# Reshaping an antibody interface against a bacterial YdhG-like protein

The starting design is an antibody Fv, a paired VH and VL, modelled against a bacterial YdhG-like domain-containing protein.

Target sequence: MTNRNPDVDAWFATYENPQKDLVQAVRNVMLAADSRLGEVIKWKAPTFVYKGNVASFFPRATRHVTLMFHTGASLPDPQGIFSGEGETGRSVQIADRADLDAKSEALQGLVRAWIAARDGSN

Starting design: VH: QVQLQESGPGLVKPSQTLSLTCSFSGFSLSTSGIAVGWIRQPSGKGLEWLAHIEHDGDKYYNPSLKSRLTISKDTSKNQVSLKITSVTAADTAVYFCAHIFSHSGVIAYWGQGTLVTVSS VL: DIQMTQSTSSLSASVGDRVTITCRASQSIKARLNWYQQKPGKAVKLLIYYAKVLNSGVPSRFSGSGSGTDYTLTISSLQQEDFATYFCQQGLSKLLTFGQGTKLEIK

Computed backbone of the complex, before any changes:
Amino acid sequence: MTNRNPDVDAWFATYENPQKDLVQAVRNVMLAADSRLGEVIKWKAPTFVYKGNVASFFPRATRHVTLMFHTGASLPDPQGIFSGEGETGRSVQIADRADLDAKSEALQGLVRAWIAARDGSN
Amino acid sequence: QVQLQESGPGLVKPSQTLSLTCSFSGFSLSTSGIAVGWIRQPSGKGLEWLAHIEHDGDKYYNPSLKSRLTISKDTSKNQVSLKITSVTAADTAVYFCAHIFSHSGVIAYWGQGTLVTVSS
Amino acid sequence: DIQMTQSTSSLSASVGDRVTITCRASQSIKARLNWYQQKPGKAVKLLIYYAKVLNSGVPSRFSGSGSGTDYTLTISSLQQEDFATYFCQQGLSKLLTFGQGTKLEIK
């Protein structure tokens, strides 16, 4: 993938979590949505970026992979994969590989909606 | 899992007030960025947005109909209601309730619609 | 008020055809353009949002494009189940507006 960042690879090299392989699988699904989606380390976690911060992993979760969409309340979620009701943040939880497969299209839809909104603003 | 169901009178006489209720499940109108609203369609005609109400109580009305429309919610009952005063035959339509993502205007979930006929 | 215009009210096509439906806004809507499909007796279905994002479960033969004031819905190879009425709708304003609809009929 052309949108991988070596700093994130280095973060994974020292990452200890039973869910590590699933976190990598989720990372790959996100990056595949659009080649313009980037990744950096912020808040000591992999963070996806495109003209702002799209989502960050919660790396300490051990029962499921958790992505935080920092302003997810502003994104349409027609497949209903978000958790949370507050004014800004939303999360997505992924329990295992089968759950990732079921949610992959929806995750990529959220990324594409974020990018479309930022590209259309100008 | 998201469901919306319209309830209405079926038949209303001219000059009366049309009252509609939307009962919904699978989401809460207390969630930020969510709205519930109403769209209508006369037979063989297009879709016309009427009104919607947001989680925080902000209301928006179609300007051409605003003087006749009142939208309200009961968040604890998962219900949204619409009243249309002084109805005429032009108000005969199928009325849809819908879930709206309020920041984007995306209407992802629609009810099946309920027919309201205005006739003597 | 943002007016939405679908200049073609009906369109005849055959299975396998490529079909393009157009939608024009009275001002720039910054890609806040949604497409819906309606069949008689069926719930209205969201196809595309933000001009080009395909809703989950919608076949990949559907695509959207456009920017500013001009938007299109394309069906790359028309199937029997695609005969329906198609509406565009802008979501830039809180005062939502729809195009008049384009009815797609079997030739």

Every structure and outcome here is a computed prediction, with no experimental measurement behind it. Numbering runs sequentially along each chain rather than following an antibody scheme. Binder residues carry a VH or VL label, and unlabelled residues belong to the target.

The Fv sits across a long target loop and a neighboring helix. CDR-H3 gathers around P76 and P78 in the loop, joined by VL Y49 and VL Y50, while CDR-H1 reaches E85, E87 and the strand residue R90. On the other side, CDR-L1 and CDR-L2 lie along the helix from E105 to A117. Each mutant is built on the best design so far, the working design, and compared with it.

## 1. VL R32K

VL R32, in CDR-L1, rests against target A117 and hydrogen-bonds to its backbone. The VL R32K variant is predicted to bind the target worse.

The lysine finds no lasting contact. Both side chains are positive, so arginine's reach and hydrogen-bonding geometry probably matter more here than charge alone.

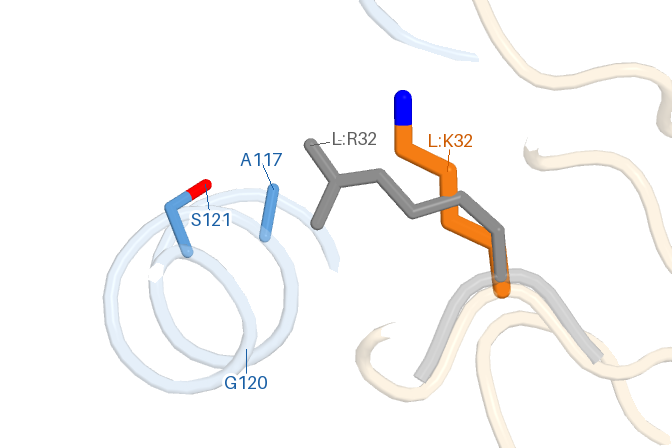
VL R32K, with the old side chain in gray, the new one in orange, and target A117, G120 and S121 in blue. Here and below, any dashes link polar atoms that lie close in one sampled model; the discussion ignores those that don't recur across predictions.

## 2. VH G33S + VL R32L

VH G33, in CDR-H1, only grazes target A73, while VL R32 holds A117. Predicted affinity after these two substitutions is sharply reduced.

The Fv adopts a different pose, with the leucine against A10 and A13 and the serine brushing D7 and I41. Leucine cannot replace arginine's hydrogen bond, which may contribute, but the two effects cannot be separated.

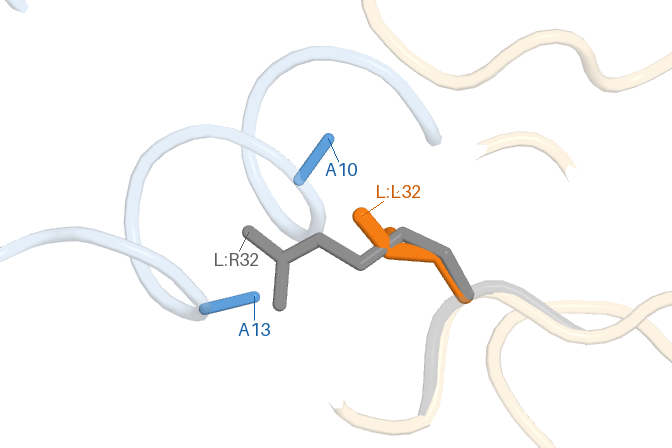
VL R32L beside target A10 and A13, with the old binder overlaid on the new pose.

## 3. VH S32Y

VH S32, in CDR-H1, touches target E87 and uses its backbone to hydrogen-bond with R90 and the backbone of E85. Swap in VH S32Y and the Fv ends up a weaker binder in the model.

Tyrosine keeps those interactions and adds G86. Elsewhere, VL V53 gains contact with G109 and the VL G57 backbone bonds to E105. These contacts do not explain the decline.

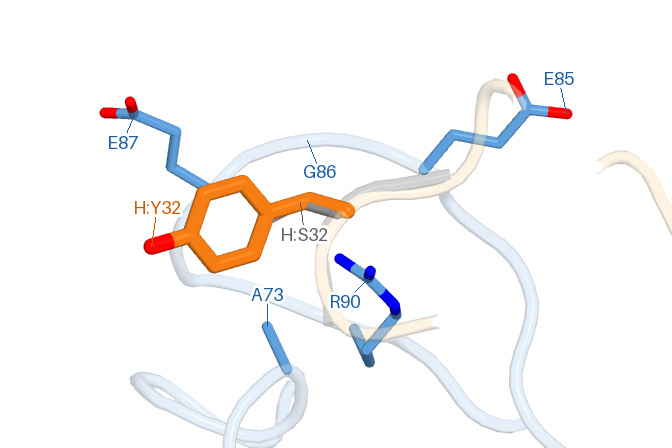
VH S32Y among target A73, E85, G86, E87 and R90.

## 4. VH S104W

VH S104, in CDR-H3, lies against target P76. The VH S104W variant is predicted to bind the target far worse.

No reliable bound arrangement emerges. Aromatic rings often pair well with proline, but tryptophan may simply be too large for the space serine occupies.

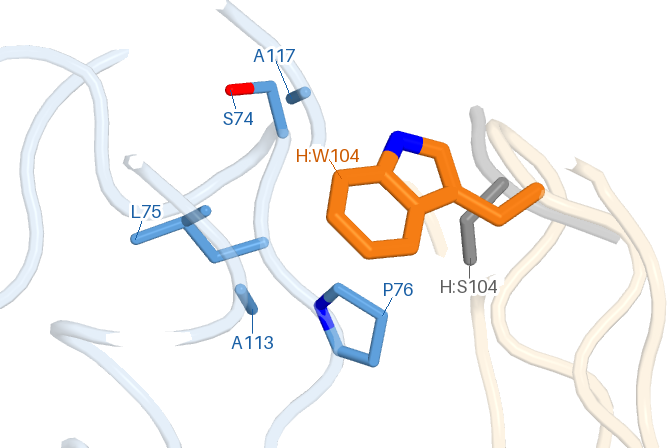
VH S104W with target S74, L75, P76, A113 and A117.

## 5. VL V53E

VL V53, in CDR-L2, leans on R112 in the target helix. Computed affinity after VL V53E is greatly reduced.

The model cannot place this mutant with confidence. Although glutamate could in principle pair with arginine, the position may depend on valine's compact, nonpolar fit against the helix.

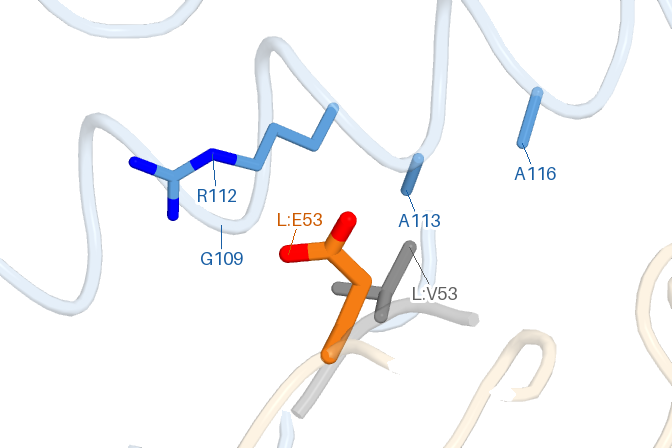
VL V53E facing target G109, R112, A113 and A116.

## 6. VL N55Y

VL N55, also in CDR-L2, hydrogen-bonds to target Q79. Swap in VL N55Y and the expected result is a much weaker binder.

The pose becomes uncertain, leaving no new contacts to trust. A long aromatic side chain probably cannot reproduce the short amide's bond to Q79.

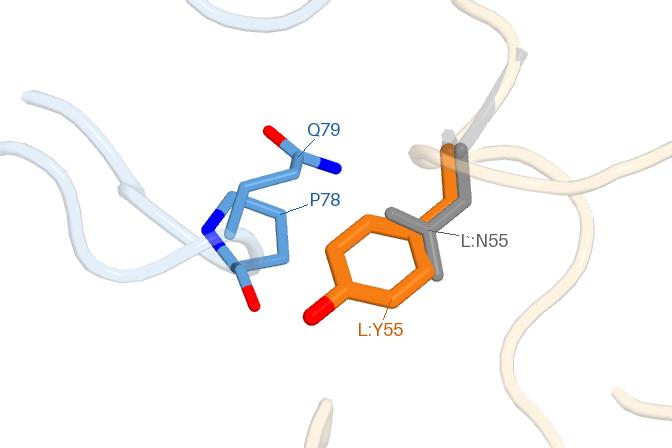
VL N55Y near target P78 and Q79, with the mutant overlaid on the earlier design's pose.

## 7. VH S32L

VH S32 sits among target E85, E87 and R90. The VH S32L variant binds the target far worse, according to the prediction.

There is no dependable pose to inspect. Taken with the tyrosine mutant, this suggests that bulky, largely hydrophobic side chains suit this polar corner poorly.

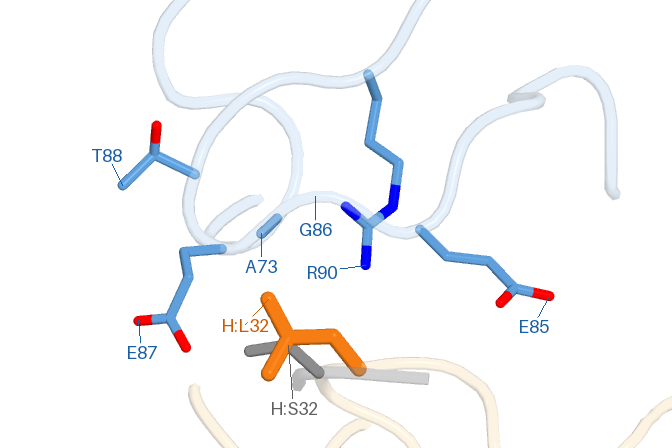
VH S32L beside target A73, R90 and the loop from E85 to T88.

## 8. VH T31R

VH T31, in CDR-H1, rests on target E85. Predicted affinity after VH T31R is improved, and the substitution enters the working design.

Arginine hydrogen-bonds to the backbones of F82 and G84 and lies against E85 and R90. Next door, VH S32 trades its bond with the E85 backbone for one with the E87 backbone. The long side chain likely earns its place by reaching backbone carbonyls, apparently outweighing the nearby positive charge of R90.

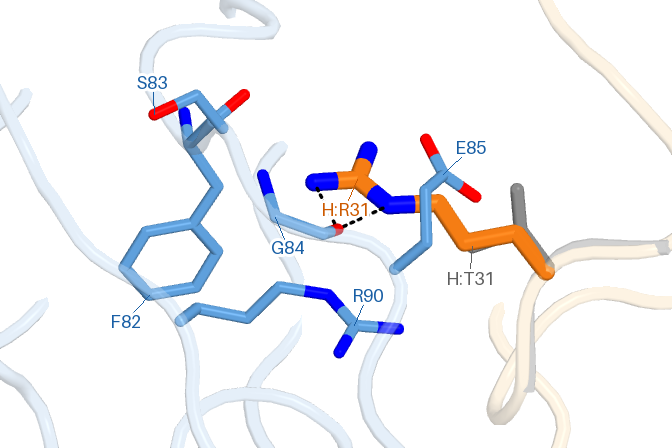
VH T31R with target F82, S83, G84, E85 and R90.

## 9. VL Y50V

VL Y50, in CDR-L2, spans target P76 in the loop and A113, A116 and A117 in the helix. Swap in VL Y50V and the Fv ends up a far weaker binder in the model.

It moves to another pose, where the valine meets A10. Valine is hydrophobic but probably too small to bridge loop and helix as the broad tyrosine ring does.

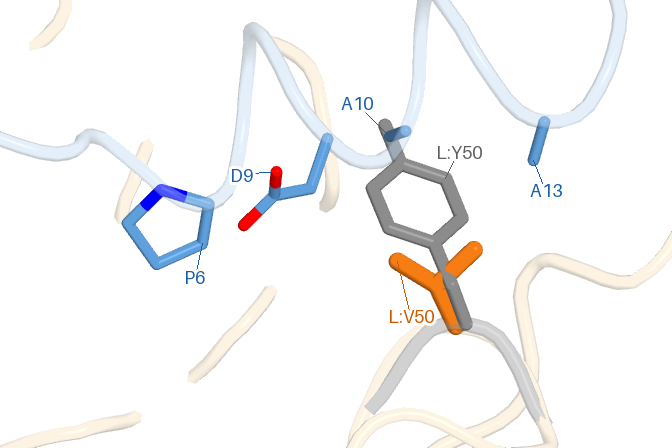
VL Y50V near target P6, D9, A10 and A13, with the old binder overlaid on the new pose.

## 10. VH S32T + VH S104E

VH S32 now bonds with target E87 and R90, and VH S104 touches P76. The double mutant is predicted to bind the target far worse.

Threonine still touches E87 and bonds to R90, but loses the E87 backbone bond. Glutamate spreads over S74, L75 and P76, bonding to the L75 backbone. Meanwhile, VH H103 loses S74, VL L46 loses P78, and VL R32 loses its bond to A117. A larger, charged residue in CDR-H3 may disturb the fit, though either substitution could be responsible.

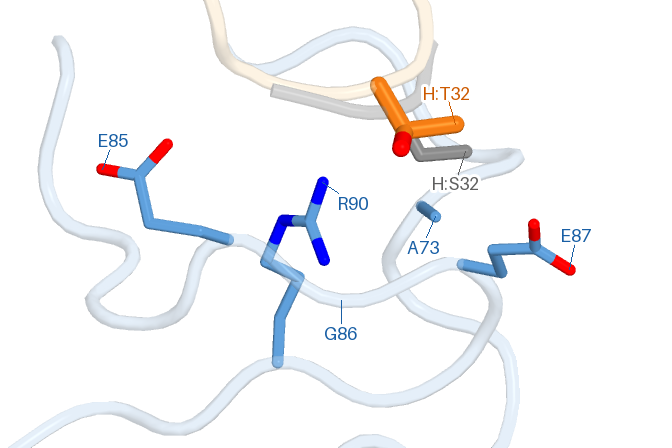
VH S32T alongside target A73, E85, G86, E87 and R90.

## 11. VL A31N

VL A31, in CDR-L1, only skims target A116 and G120. Modelled affinity after VL A31N is improved, so it joins VH T31R in the working design.

Asparagine hydrogen-bonds to the A116 backbone and settles against G120. Carbonyls near the end of a helix are often available as partners, and the amide likely supplies a donor that alanine's side chain lacks.

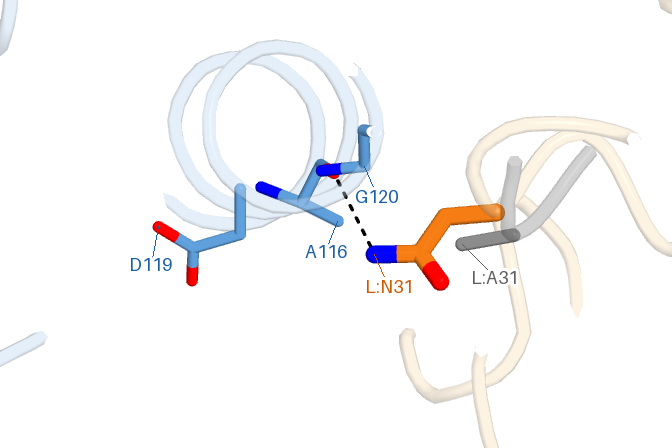
VL A31N next to target A116, D119 and G120.

## 12. VH S104T

VH S104 still lies against target P76. Swap in VH S104T, which adds just a methyl group, and the predicted result is a much weaker binder.

Threonine touches both L75 and P76, but VH H103 loses S74 and VH S32 loses its bond to the E87 backbone. As with tryptophan and glutamate, the position seems to have little tolerance for anything larger than serine.

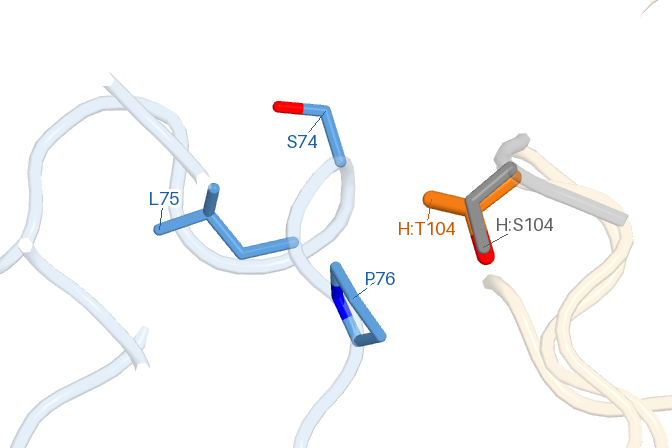
VH S104T against target S74, L75 and P76.

## 13. VL Y50V + VL A51Y

VL Y50 bridges target P76 and the helix alanines, whereas its CDR-L2 neighbor VL A51 has no consistent contact. The variant carrying both substitutions is expected to bind the target far worse.

The model finds no convincing placement. VL Y50V was already damaging alone, and a tyrosine one position along apparently cannot stand in for the missing ring.

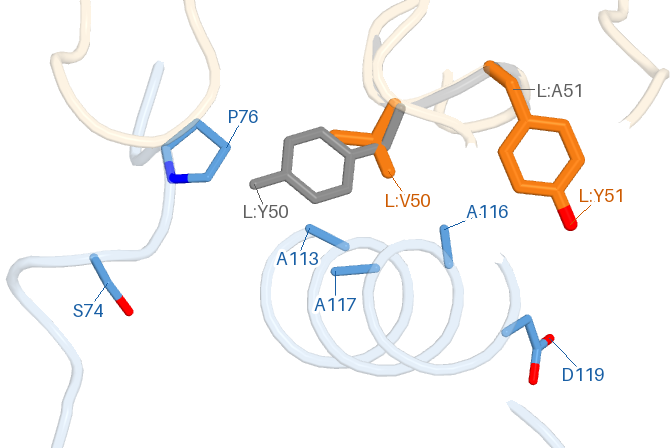
VL Y50V + VL A51Y near target P76, A113, A116 and A117, with the mutant overlaid on the earlier design's pose.

## 14. VL V53D

VL V53 presents its nonpolar side chain to target R112. Predicted affinity after VL V53D is steeply reduced.

No trustworthy pose results. Aspartate fares as glutamate did, suggesting that the difficulty lies more in placing a charged group here than in side-chain length.

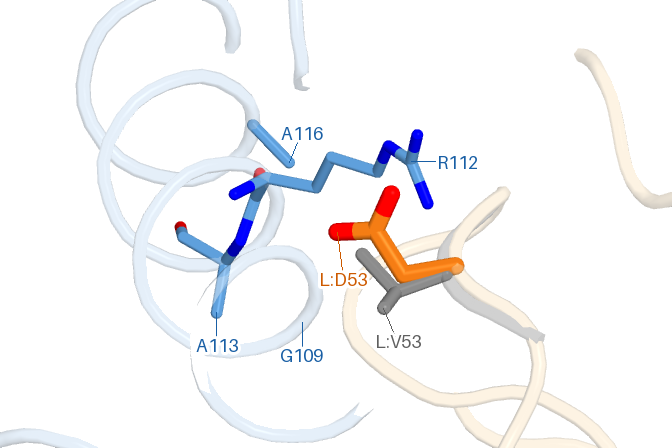
VL V53D by target G109, R112, A113 and A116, with the mutant overlaid on the earlier design's pose.

## 15. VH F101Y + VL V53N

VH F101, in CDR-H3, covers target P76, D77 and P78, while VL V53 meets R112. Swap in both substitutions and the Fv is computed to be a far weaker binder.

Its position on the target is unresolved. Each change puts a polar group on a previously nonpolar contact surface, a plausible cost, but neither is tested alone.

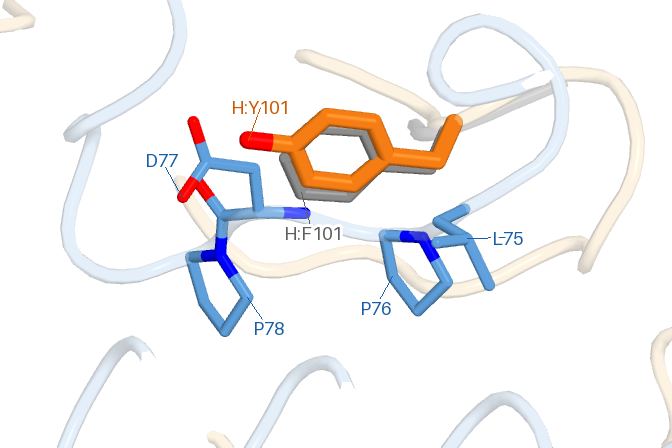
VH F101Y over target L75, P76, D77 and P78.

## 16. VH S32N + VL K52V

VH S32 touches target E87 and bonds with both E87 and R90. VL K52, in CDR-L2, just brushes A116 and D119. This variant is predicted to bind the target better, and both substitutions are carried forward.

Asparagine keeps the hydrogen bonds and shifts its packing to A73. Valine only grazes A116, and VH Y109 loses its packing against P78. A small polar residue may suit VH position 32, while losing the lysine removes a positive charge that lay near target R36 in the starting design. Either change, or both, could account for the gain.

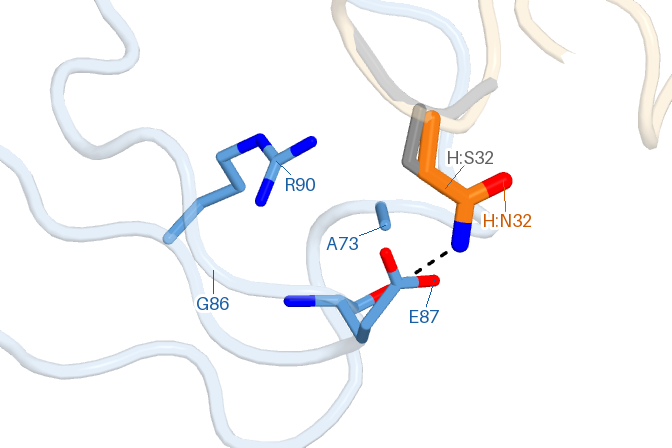
VH S32N among target A73, G86, E87 and R90.

## 17. VL V53D

In the updated working design, VL V53 nestles against target G109, R112 and A113. Predicted affinity after VL V53D is again greatly reduced.

This time the contacts are defined: aspartate touches G109 and R112, forms a salt bridge with R112 and hydrogen-bonds to the A113 backbone. They look favorable and do not explain the loss. Stripping water from a carboxylate may cost more than these bonds repay, which would fit the poor showing of every polar replacement tried here.

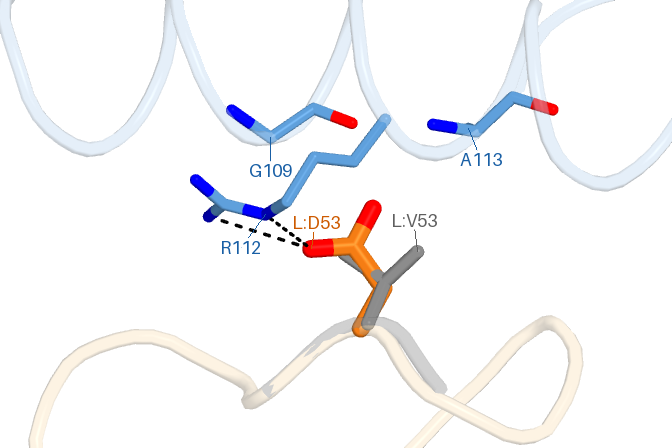
VL V53D beside target G109, R112 and A113.

## What this target wants from a binder

The best design is VH T31R + VH S32N + VL A31N + VL K52V. It is predicted to bind far better than the starting design, with a confidently modelled interface.

Final design: VH: QVQLQESGPGLVKPSQTLSLTCSFSGFSLSRNGIAVGWIRQPSGKGLEWLAHIEHDGDKYYNPSLKSRLTISKDTSKNQVSLKITSVTAADTAVYFCAHIFSHSGVIAYWGQGTLVTVSS VL: DIQMTQSTSSLSASVGDRVTITCRASQSIKNRLNWYQQKPGKAVKLLIYYAVVLNSGVPSRFSGSGSGTDYTLTISSLQQEDFATYFCQQGLSKLLTFGQGTKLEIK

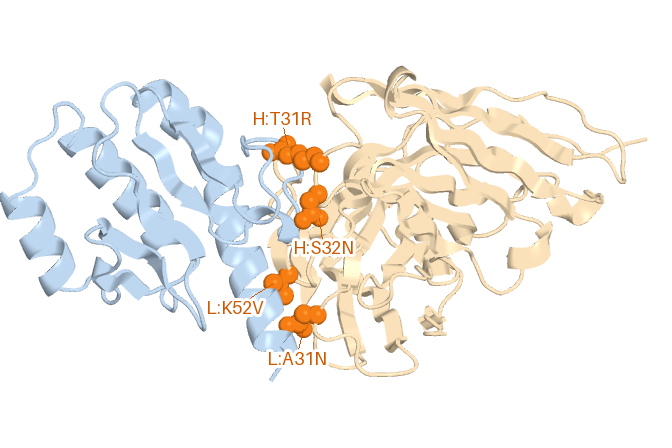
The whole final complex, with the target in pale blue, the binder in pale orange and side chains that differ from the start as orange spheres.

The predictions favor an aromatic core around target P76 and P78, supplied by VH F101, VL Y49 and VL Y50, with the last also spanning the helix alanines. Beside that core, they favor a small serine at VH 104 and a compact, nonpolar valine at VL 53.

Around the edges, they favor side chains that can hydrogen-bond to the target's backbone: arginine at VH 31 for G84, asparagine at VL 31 for A116, and arginine at VL 32 for A117. VH 32 appears suited to serine or asparagine, and VL 55 to an asparagine that meets Q79.

The changes to avoid, on these predictions, are enlarging VH 104, putting bulky hydrophobic groups at VH 32 or VL 55, removing the ring at VL 50, and placing an acid at VL 53, even with target R112 close enough for a salt bridge.